The binding site on this target, a YozE SAM-like fold from Tissierella praeacuta, posed a problem of mixed chemistry. Its helices and loops set acidic side chains among arginines, histidines and hydrophobic groups, so an antibody Fv had to accommodate charge and nonpolar surface at close quarters. All structures and binding effects described here were computed, not measured.

Target sequence: MMSNFLDWLSKSRIKNMDTIKGDFARDILRDRNFPNTDDKDEIYQYIKSQLRKHNHPESFSEFTSLYRYYLKVTNNK

Starting Fv, the initial lead: VH: EVQLQQSGAEVVRSGASVKLSCTASGFSLSEYTTHWVKQRPEKGLEWIGWIYNGGSKEYVPKFQGKATMTADTSSNTAYLQLSSLTSEDTAVYYCNARQSSFGIIKLYWGQGTLVTVSA VL: DIVMTQSQKFMSTSVGDRVSITCKASQNVNIYVAWYQQKPGQSPKLMIYSASRRYTGVPDRFTGSGSGTDFTLTISNMQSEDLADYFCQQYSSSQKTFGAGTKLELK

A model of the two together, with the target as the first chain:
């Protein structure tokens, strides 16, 4: 069963956009190791570790912007 | 092995339309965003728009109505149609294909297609 | 509309020189700037992306720096094959924009 975040992301138009947020959406949805959880701290730590591994830690702010948008439009459901 | 091949140069009359093609080899366009770029010598590089997965797309306002992007995933080919041609449309048109994996970019450029609009 | 400004249209240089080309964004683009090299009759070649990351096959004499609004491409130990036009591009927005370019010429 998908987490609320993954379910929302998979249905969002963001995954079809040529934006940094769109890049994250596609990365996440094709990543078999992405945490299947709604625990924000666990998701943030996973993304931080992936960004450090690929030497792109500065991109974290774009991911947090995406995640905050998700929380806002879904009313933390 | 990996390339984007664009269609050949075009000489077309003012007022006509032209359809340019961009075919990928060695990778699937459905997994990349295809971009179109116009280049005139005095104007530099102008981004036209992008198309993803044969459907999602965005144009800059200047090219809305002038340019139409489509793609055919079965032939692995993206298209750019330019309508109501004027001398301002004389340029080289490039396609490129972009993919990202956690910030690591793969990017392939086509060789460009020269479009010359005659009076 | 994010404007990318390259204040120098031409730069004169010699083989062996250190050359710095600048680019200023009209608003914060974080690290999402690319640098392209273009020679006459050729497609643009991606040299640098994410402000400072070299694309595959790019010599390490090419370095990129900056974040936010101010970006620099530096070529150390300039070679004759490095004579070309150089364009910055932001891809922070879904609507990408290019700088007008900087042409490197021999003195």
């Amino acid at each position: 069963m998908m987490s609320n975040f993954l379910d929302w992301l998979s249905k969002s138009r963001i995954k079809n956009m040529d934006t940094i947020k769109g890049d994250f959406a596609r990365d996440i949805l094709r990543d078999r190791n992405f945490p299947n959880t709604d625990d924000k701290d666990e998701i943030y730590q996973y993304i931080k570790s992936q960004l450090r591994k690929h030497n792109h830690p500065e991109s974290f702010s774009e991911f947090t912007s995406l995640y905050r948008y998700y929380l806002k439009v879904t009313n933390n459901k | 092995e990996v390339q984007l091949q664009q269609s050949g140069a075009e000489v077309v009359r003012s007022g006509a339309s032209v359809k340019l093609s961009c075919t990928a080899s060695g990778f699937s366009l459905s997994e990349y965003t295809t971009h179109w770029v116009k280049q005139r010598p005095e104007k530099g590089l102008e981004w036209i728009g992008w198309i993803y997965n044969g459907g999602s797309k965005e144009y800059v306002p200047k090219f809305q109505g002038k340019a139409t992007m489509t793609a055919d995933t079965s032939s692995n080919t993206a298209y750019l149609q330019l309508s109501s041609l004027t001398s301002e449309d004389t340029a080289v048109y490039y396609c490129n294909a972009r993919q990202s994996s956690f910030g690591i970019i793969k990017l392939y450029w086509g060789q460009g297609t020269l479009v010359t609009v005659s009076a | 509309d994010i404007v990318m400004t390259q204040s120098q249209k031409f730069m004169s240089t010699s083989v062996g020189d250190r050359v710095s080309i600048t680019c200023k964004a009209s608003q914060n683009v974080n690290i999402y700037v690319a640098w392209y090299q273009q020679k006459p009759g050729q497609s643009p070649k991606l040299m640098i992306y994410s402000a400072s990351r070299r694309y595959t096959g790019v010599p390490d004499r090419f370095t990129g720096s900056g974040s936010g609004t101010d970006f620099t491409l530096t070529i150390s130990n300039m070679q004759s094959e490095d004579l070309a036009d150089y364009f910055c591009q932001q891809y922070s927005s879904s609507q990408k924009t290019f700088g007008a370019g900087t042409k490197l010429e021999l003195k």

Numbering runs sequentially along each chain. Antibody residues are labelled heavy-chain or light-chain; unlabelled residues belong to the target.

## Variant 1: heavy-chain 102, light-chain 94

Changing heavy-chain phenylalanine 102 to lysine and light-chain serine 94 to threonine was predicted to be harmless. The phenylalanine, in CDR-H3, had rested against Asp27, Gln50 and His54. Lysine retained the His54 packing and a backbone hydrogen bond to Asp27, but formed no salt bridge. The threonine settled against Thr19. The starting design remained the lead.

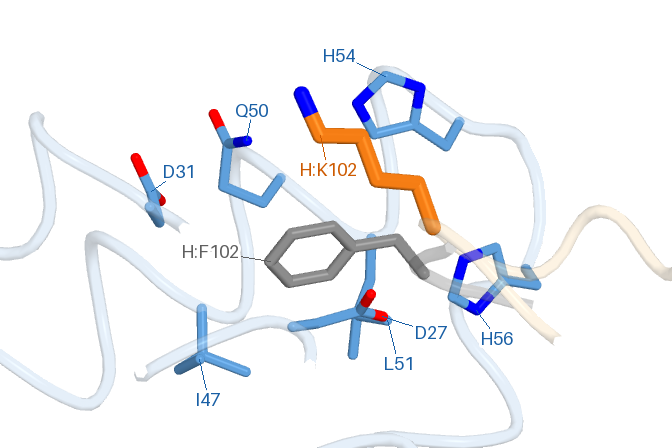
Heavy-chain phenylalanine 102 (old, gray) to lysine (new, orange), with target residues including Asp27, Gln50 and His54 in blue. Each close-up shows one of several predicted models, with close polar atoms joined by dashes; the text counts only contacts that most of the models share.

## Variant 2: heavy-chain 102, light-chain 96

With heavy-chain phenylalanine 102 to arginine and light-chain lysine 96 to arginine, the ranking barely moved. Heavy-chain Arg102 also found no salt bridge, suggesting that positive charge offered little there. Light-chain Arg96 preserved the lysine's salt bridge and hydrogen bond to Asp18. Neither replacement was kept.

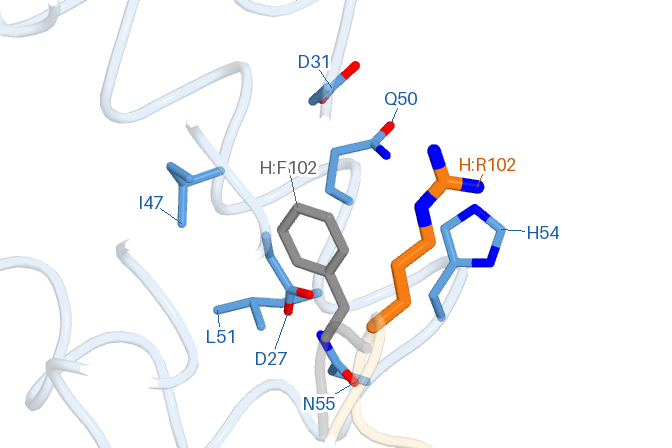
Heavy-chain phenylalanine 102 to arginine, near Asp27, Gln50 and His54.

## Variant 3: heavy-chain 33 and 100

Heavy-chain threonine 33 to leucine and serine 100 to alanine gave a comparable predicted binder, which was set aside. Leucine still touched Asp18 but could not donate the threonine's hydrogen bond. Alanine matched the serine, lying against Asp23 with its backbone bonded to Arg30. Neither hydroxyl seemed essential in this setting.

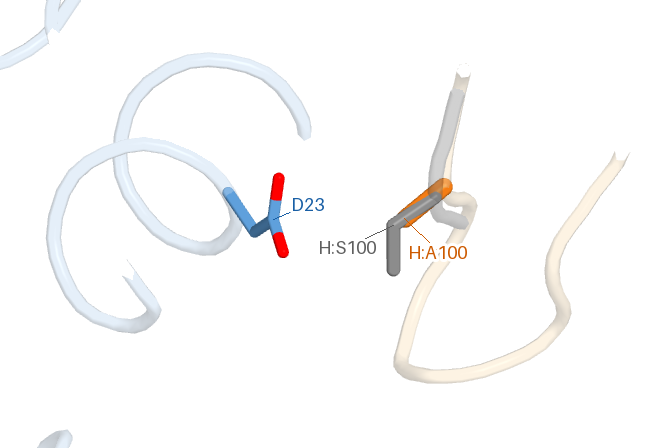
Heavy-chain serine 100 to alanine, beside Asp23.

## Variant 4: heavy-chain 56, light-chain 91

Heavy-chain serine 56 to proline with light-chain tyrosine 91 to proline was predicted to destabilize the complex severely and was discarded. The heavy-chain proline still met Asn16, but the light-chain one lost the tyrosine's hydrophobic contact with Ile20. That loss may have been responsible, although either proline could have distorted its loop.

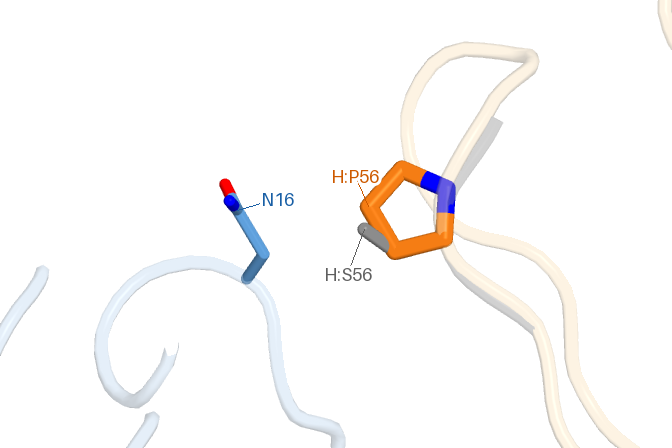
Heavy-chain serine 56 to proline, beside Asn16.

## Variant 5: heavy-chain 33 and 102

Heavy-chain threonine 33 to isoleucine and phenylalanine 102 to tyrosine were together expected to enhance affinity, and this variant became the current lead. Isoleucine gave up the hydrogen bond to Asp18 but packed against both Asp18 and Arg26. Tyrosine reached Phe24, Ile28 and Asp31, hydrogen-bonding to the last; a ring tipped with a hydroxyl plausibly suited this partly nonpolar, partly acidic patch. Heavy-chain Ser100 also gained a hydrogen bond to Asp27. Neither replacement could be credited alone.

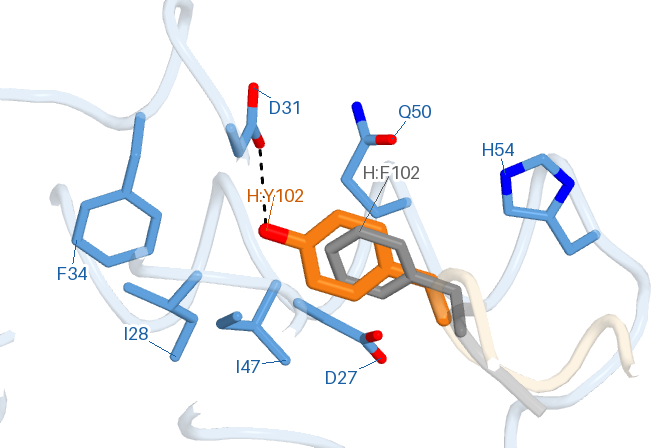
Heavy-chain phenylalanine 102 to tyrosine, among Asp27, Ile28, Asp31 and Gln50.

## Variant 6: heavy-chain 33, light-chain 32

Heavy-chain isoleucine 33 to leucine plus light-chain tyrosine 32 to proline ranked level with the current lead and was not adopted. Leucine covered Asp18 and Arg26 as its isomer had. Proline stayed against Ile20 but lost the tyrosine's Glu62 contact and Ser59 hydrogen bond, which were apparently dispensable.

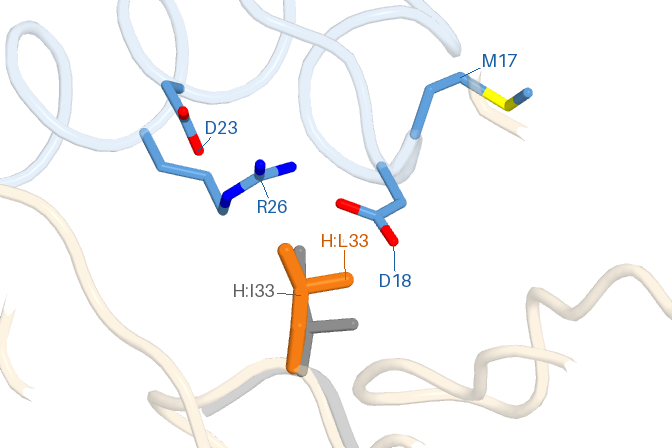
Heavy-chain isoleucine 33 to leucine, near Asp18 and Arg26.

## Variant 7: light-chain 31 and 53

Light-chain isoleucine 31 to valine and arginine 53 to phenylalanine were predicted to be harmless, leaving the lead unchanged. Valine still touched Glu58. Phenylalanine traded the arginine's hydrogen bond to the His54 backbone for packing on Asn55 and His56, seemingly an even exchange.

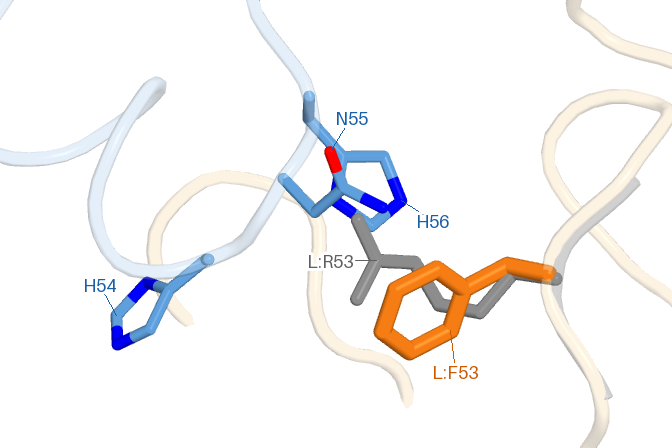
Light-chain arginine 53 to phenylalanine, beside His54, Asn55 and His56.

## Variant 8: heavy-chain 100, light-chain 32

Combining heavy-chain serine 100 to tyrosine with light-chain tyrosine 32 to phenylalanine gave a poorer predicted binder, which was dropped. The hydrogen bonds to Asp27 and Ser59 both disappeared, and heavy-chain Tyr102 slipped off Ile28 and Asp31. Since variant 6 had tolerated losing the Ser59 bond, the bulky ring at heavy-chain 100 was the likelier cause.

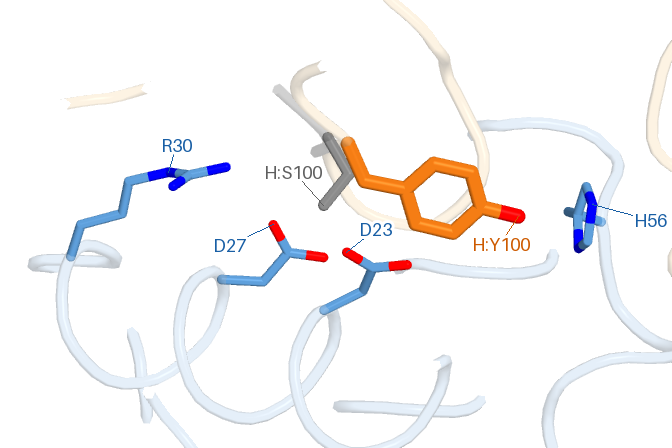
Heavy-chain serine 100 to tyrosine, near Asp23, Asp27 and Arg30.

## Variant 9: heavy-chain 50 and 52

The ranking held steady after heavy-chain tryptophan 50 to tyrosine and tyrosine 52 to histidine, so the lead stood. In CDR-H2, the smaller ring at 50 still covered Met17 and Asp18. Histidine exchanged packing on Asn16 and Arg26 for a hydrogen bond to Asn16, perhaps offsetting the lost surface.

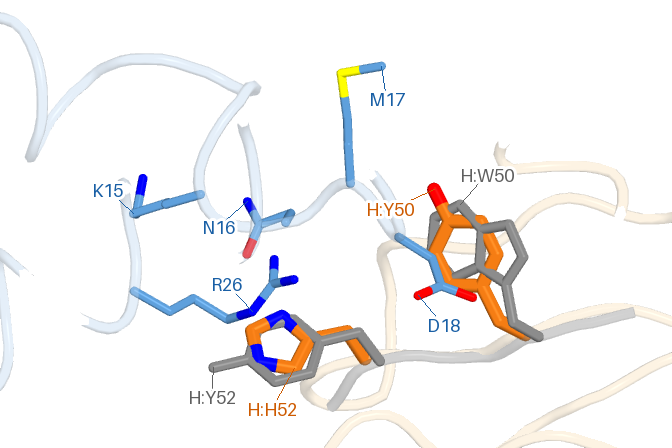
Heavy-chain tryptophan 50 to tyrosine and tyrosine 52 to histidine, with Asn16, Met17, Asp18 and Arg26.

## Variant 10: heavy-chain 100 and 104

Heavy-chain serine 100 to threonine with isoleucine 104 to threonine ranked better and became the current lead. Threonine at 100 kept the serine's contacts, including the Asp27 hydrogen bond, and its branching may have steadied the loop. At 104, packing on His54 became a hydrogen bond, a reasonable match for a polar imidazole. Heavy-chain Arg98 also regained an Asp18 salt bridge lost in variant 5. The individual contributions were not separated.

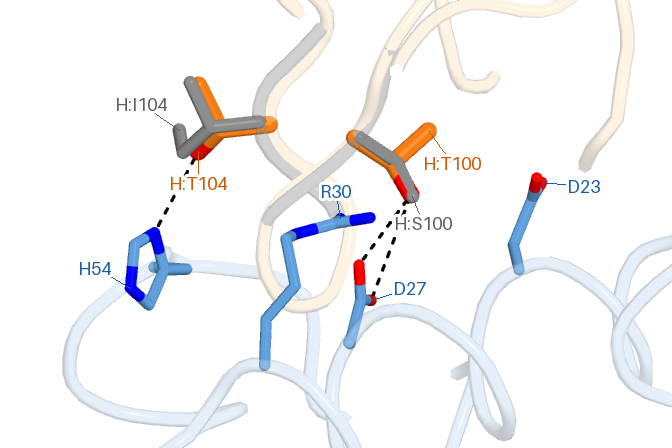
Heavy-chain serine 100 and isoleucine 104, each to threonine, with Asp23, Asp27, Arg30 and His54.

## Variant 11: heavy-chain 100, light-chain 94

Heavy-chain threonine 100 to isoleucine and light-chain serine 94 to asparagine were expected to reduce affinity sharply and were rejected. Isoleucine, branched like threonine but larger and nonpolar, lost the Asp27 hydrogen bond, while heavy-chain Tyr102 lost its packing on Asp31. The asparagine only grazed the target, so suspicion fell mainly on a greasy group wedged beside carboxylates.

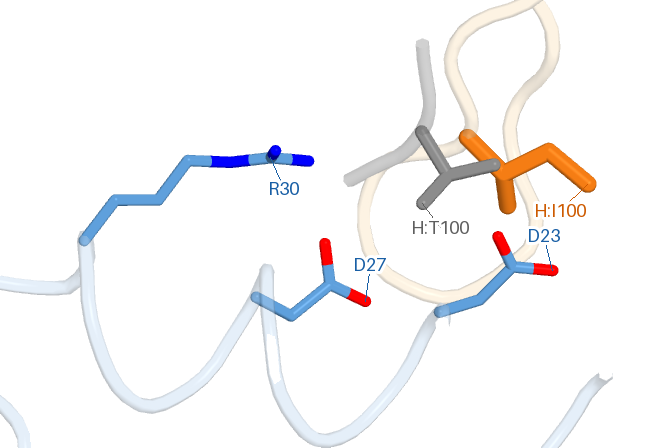
Heavy-chain threonine 100 to isoleucine, near Asp23, Asp27 and Arg30.

## Variant 12: heavy-chain 100 and 102

Heavy-chain threonine 100 to glutamine with tyrosine 102 to glutamate ranked far worse and went no further. Glutamine, though polar, did not reproduce the Asp27 hydrogen bond. Glutamate abandoned the ring's contacts with Phe24, Asp31 and Gln50. Because lysine and arginine had been tolerated at heavy-chain 102, negative charge near an acidic helix probably mattered beyond the loss of the ring.

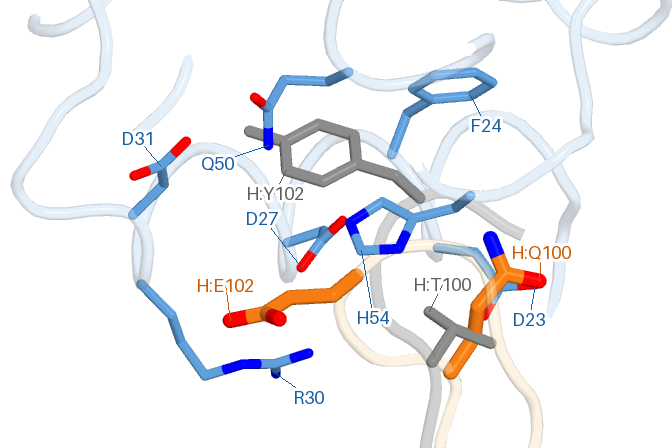
Heavy-chain tyrosine 102 to glutamate and threonine 100 to glutamine, with Asp23, Phe24, Asp27 and Asp31.

## Variant 13: heavy-chain 33 and 100

Heavy-chain isoleucine 33 to glutamine and threonine 100 to aspartate were predicted to be harmful, and the lead stayed. Glutamine replaced packing on Asp18 and Arg26 with hydrogen bonds. Aspartate lost the Asp27 bond and brought its charge close to Asp23 and Asp27, making repulsion a likely explanation. The salt bridge from heavy-chain Arg98 to Asp18 also vanished.

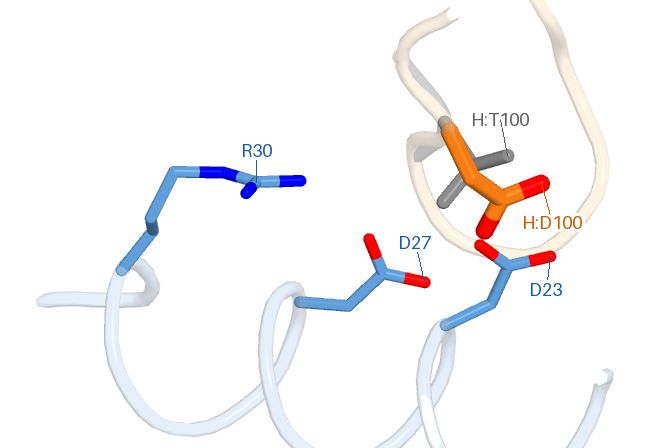
Heavy-chain threonine 100 to aspartate, near Asp23 and Asp27.

## Variant 14: heavy-chain 58 and 101

Heavy-chain glutamate 58 to glutamine and serine 101 to asparagine left predicted affinity about the same and were not retained. Heavy-chain 58 had no stable target contact in either form. Asparagine added packing on His54 and kept the backbone hydrogen bond to it, which needs no particular side chain.

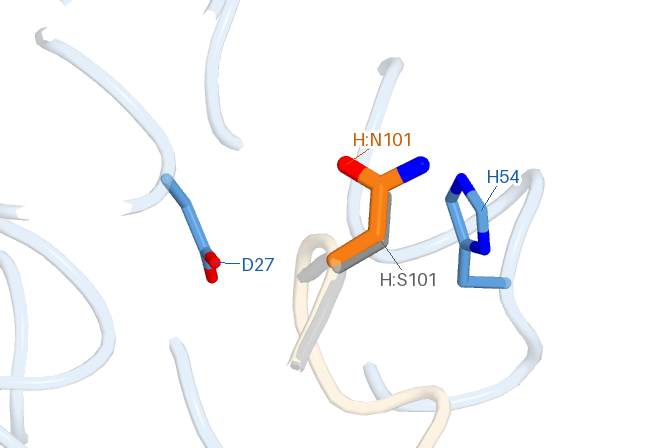
Heavy-chain serine 101 to asparagine, with Asp27 and His54.

## Variant 15: heavy-chain 31 and 50

Heavy-chain glutamate 31 to aspartate plus tryptophan 50 to tyrosine ranked alongside the current lead without displacing it. Either acid merely brushed Arg30. Tyrosine again covered Met17 and Asp18, and a new hydrogen bond to the Asn16 backbone brought no evident gain.

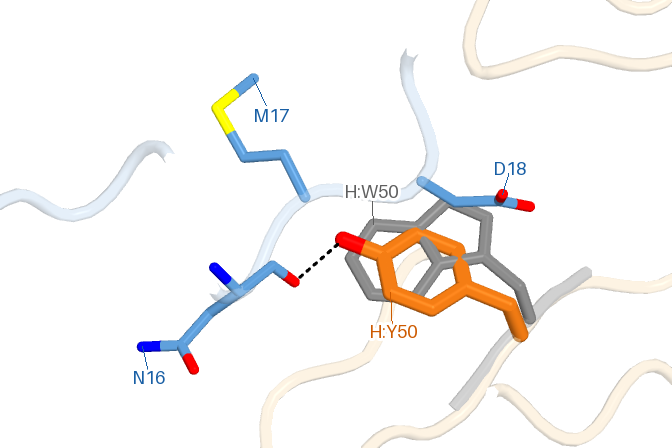
Heavy-chain tryptophan 50 to tyrosine, beside Asn16, Met17 and Asp18.

## What the target asked for

Variant 10 was the best overall and ranked far better than the start, carrying heavy-chain Ile33, Thr100, Tyr102 and Thr104.

Final Fv: VH: EVQLQQSGAEVVRSGASVKLSCTASGFSLSEYITHWVKQRPEKGLEWIGWIYNGGSKEYVPKFQGKATMTADTSSNTAYLQLSSLTSEDTAVYYCNARQTSYGTIKLYWGQGTLVTVSA VL: DIVMTQSQKFMSTSVGDRVSITCKASQNVNIYVAWYQQKPGQSPKLMIYSASRRYTGVPDRFTGSGSGTDFTLTISNMQSEDLADYFCQQYSSSQKTFGAGTKLELK

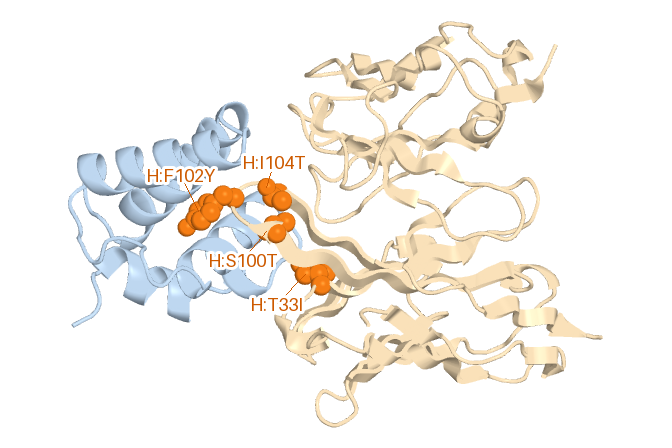
The final complex, with the target pale blue, the antibody pale orange and side chains that differ from the start as orange spheres.

The predictions favored a CDR-H3 that met the acidic helix with neutral hydroxyls: a small threonine at heavy-chain 100 for Asp27 and a tyrosine at 102 spanning Phe24 and Asp31, with threonine at 104 for His54. Heavy-chain Arg98 paired with Asp18 and Asp23, and light-chain 96, as lysine or arginine, with Asp18. Nonpolar cover came from isoleucine or leucine at heavy-chain 33, an aromatic ring at heavy-chain 50, and light-chain Tyr91 against Ile20.

With the caution that replacements always came in pairs, the predictions argued against large side chains at heavy-chain 100, negative charge at heavy-chain 100 or 102, and prolines placed together at heavy-chain 56 and light-chain 91.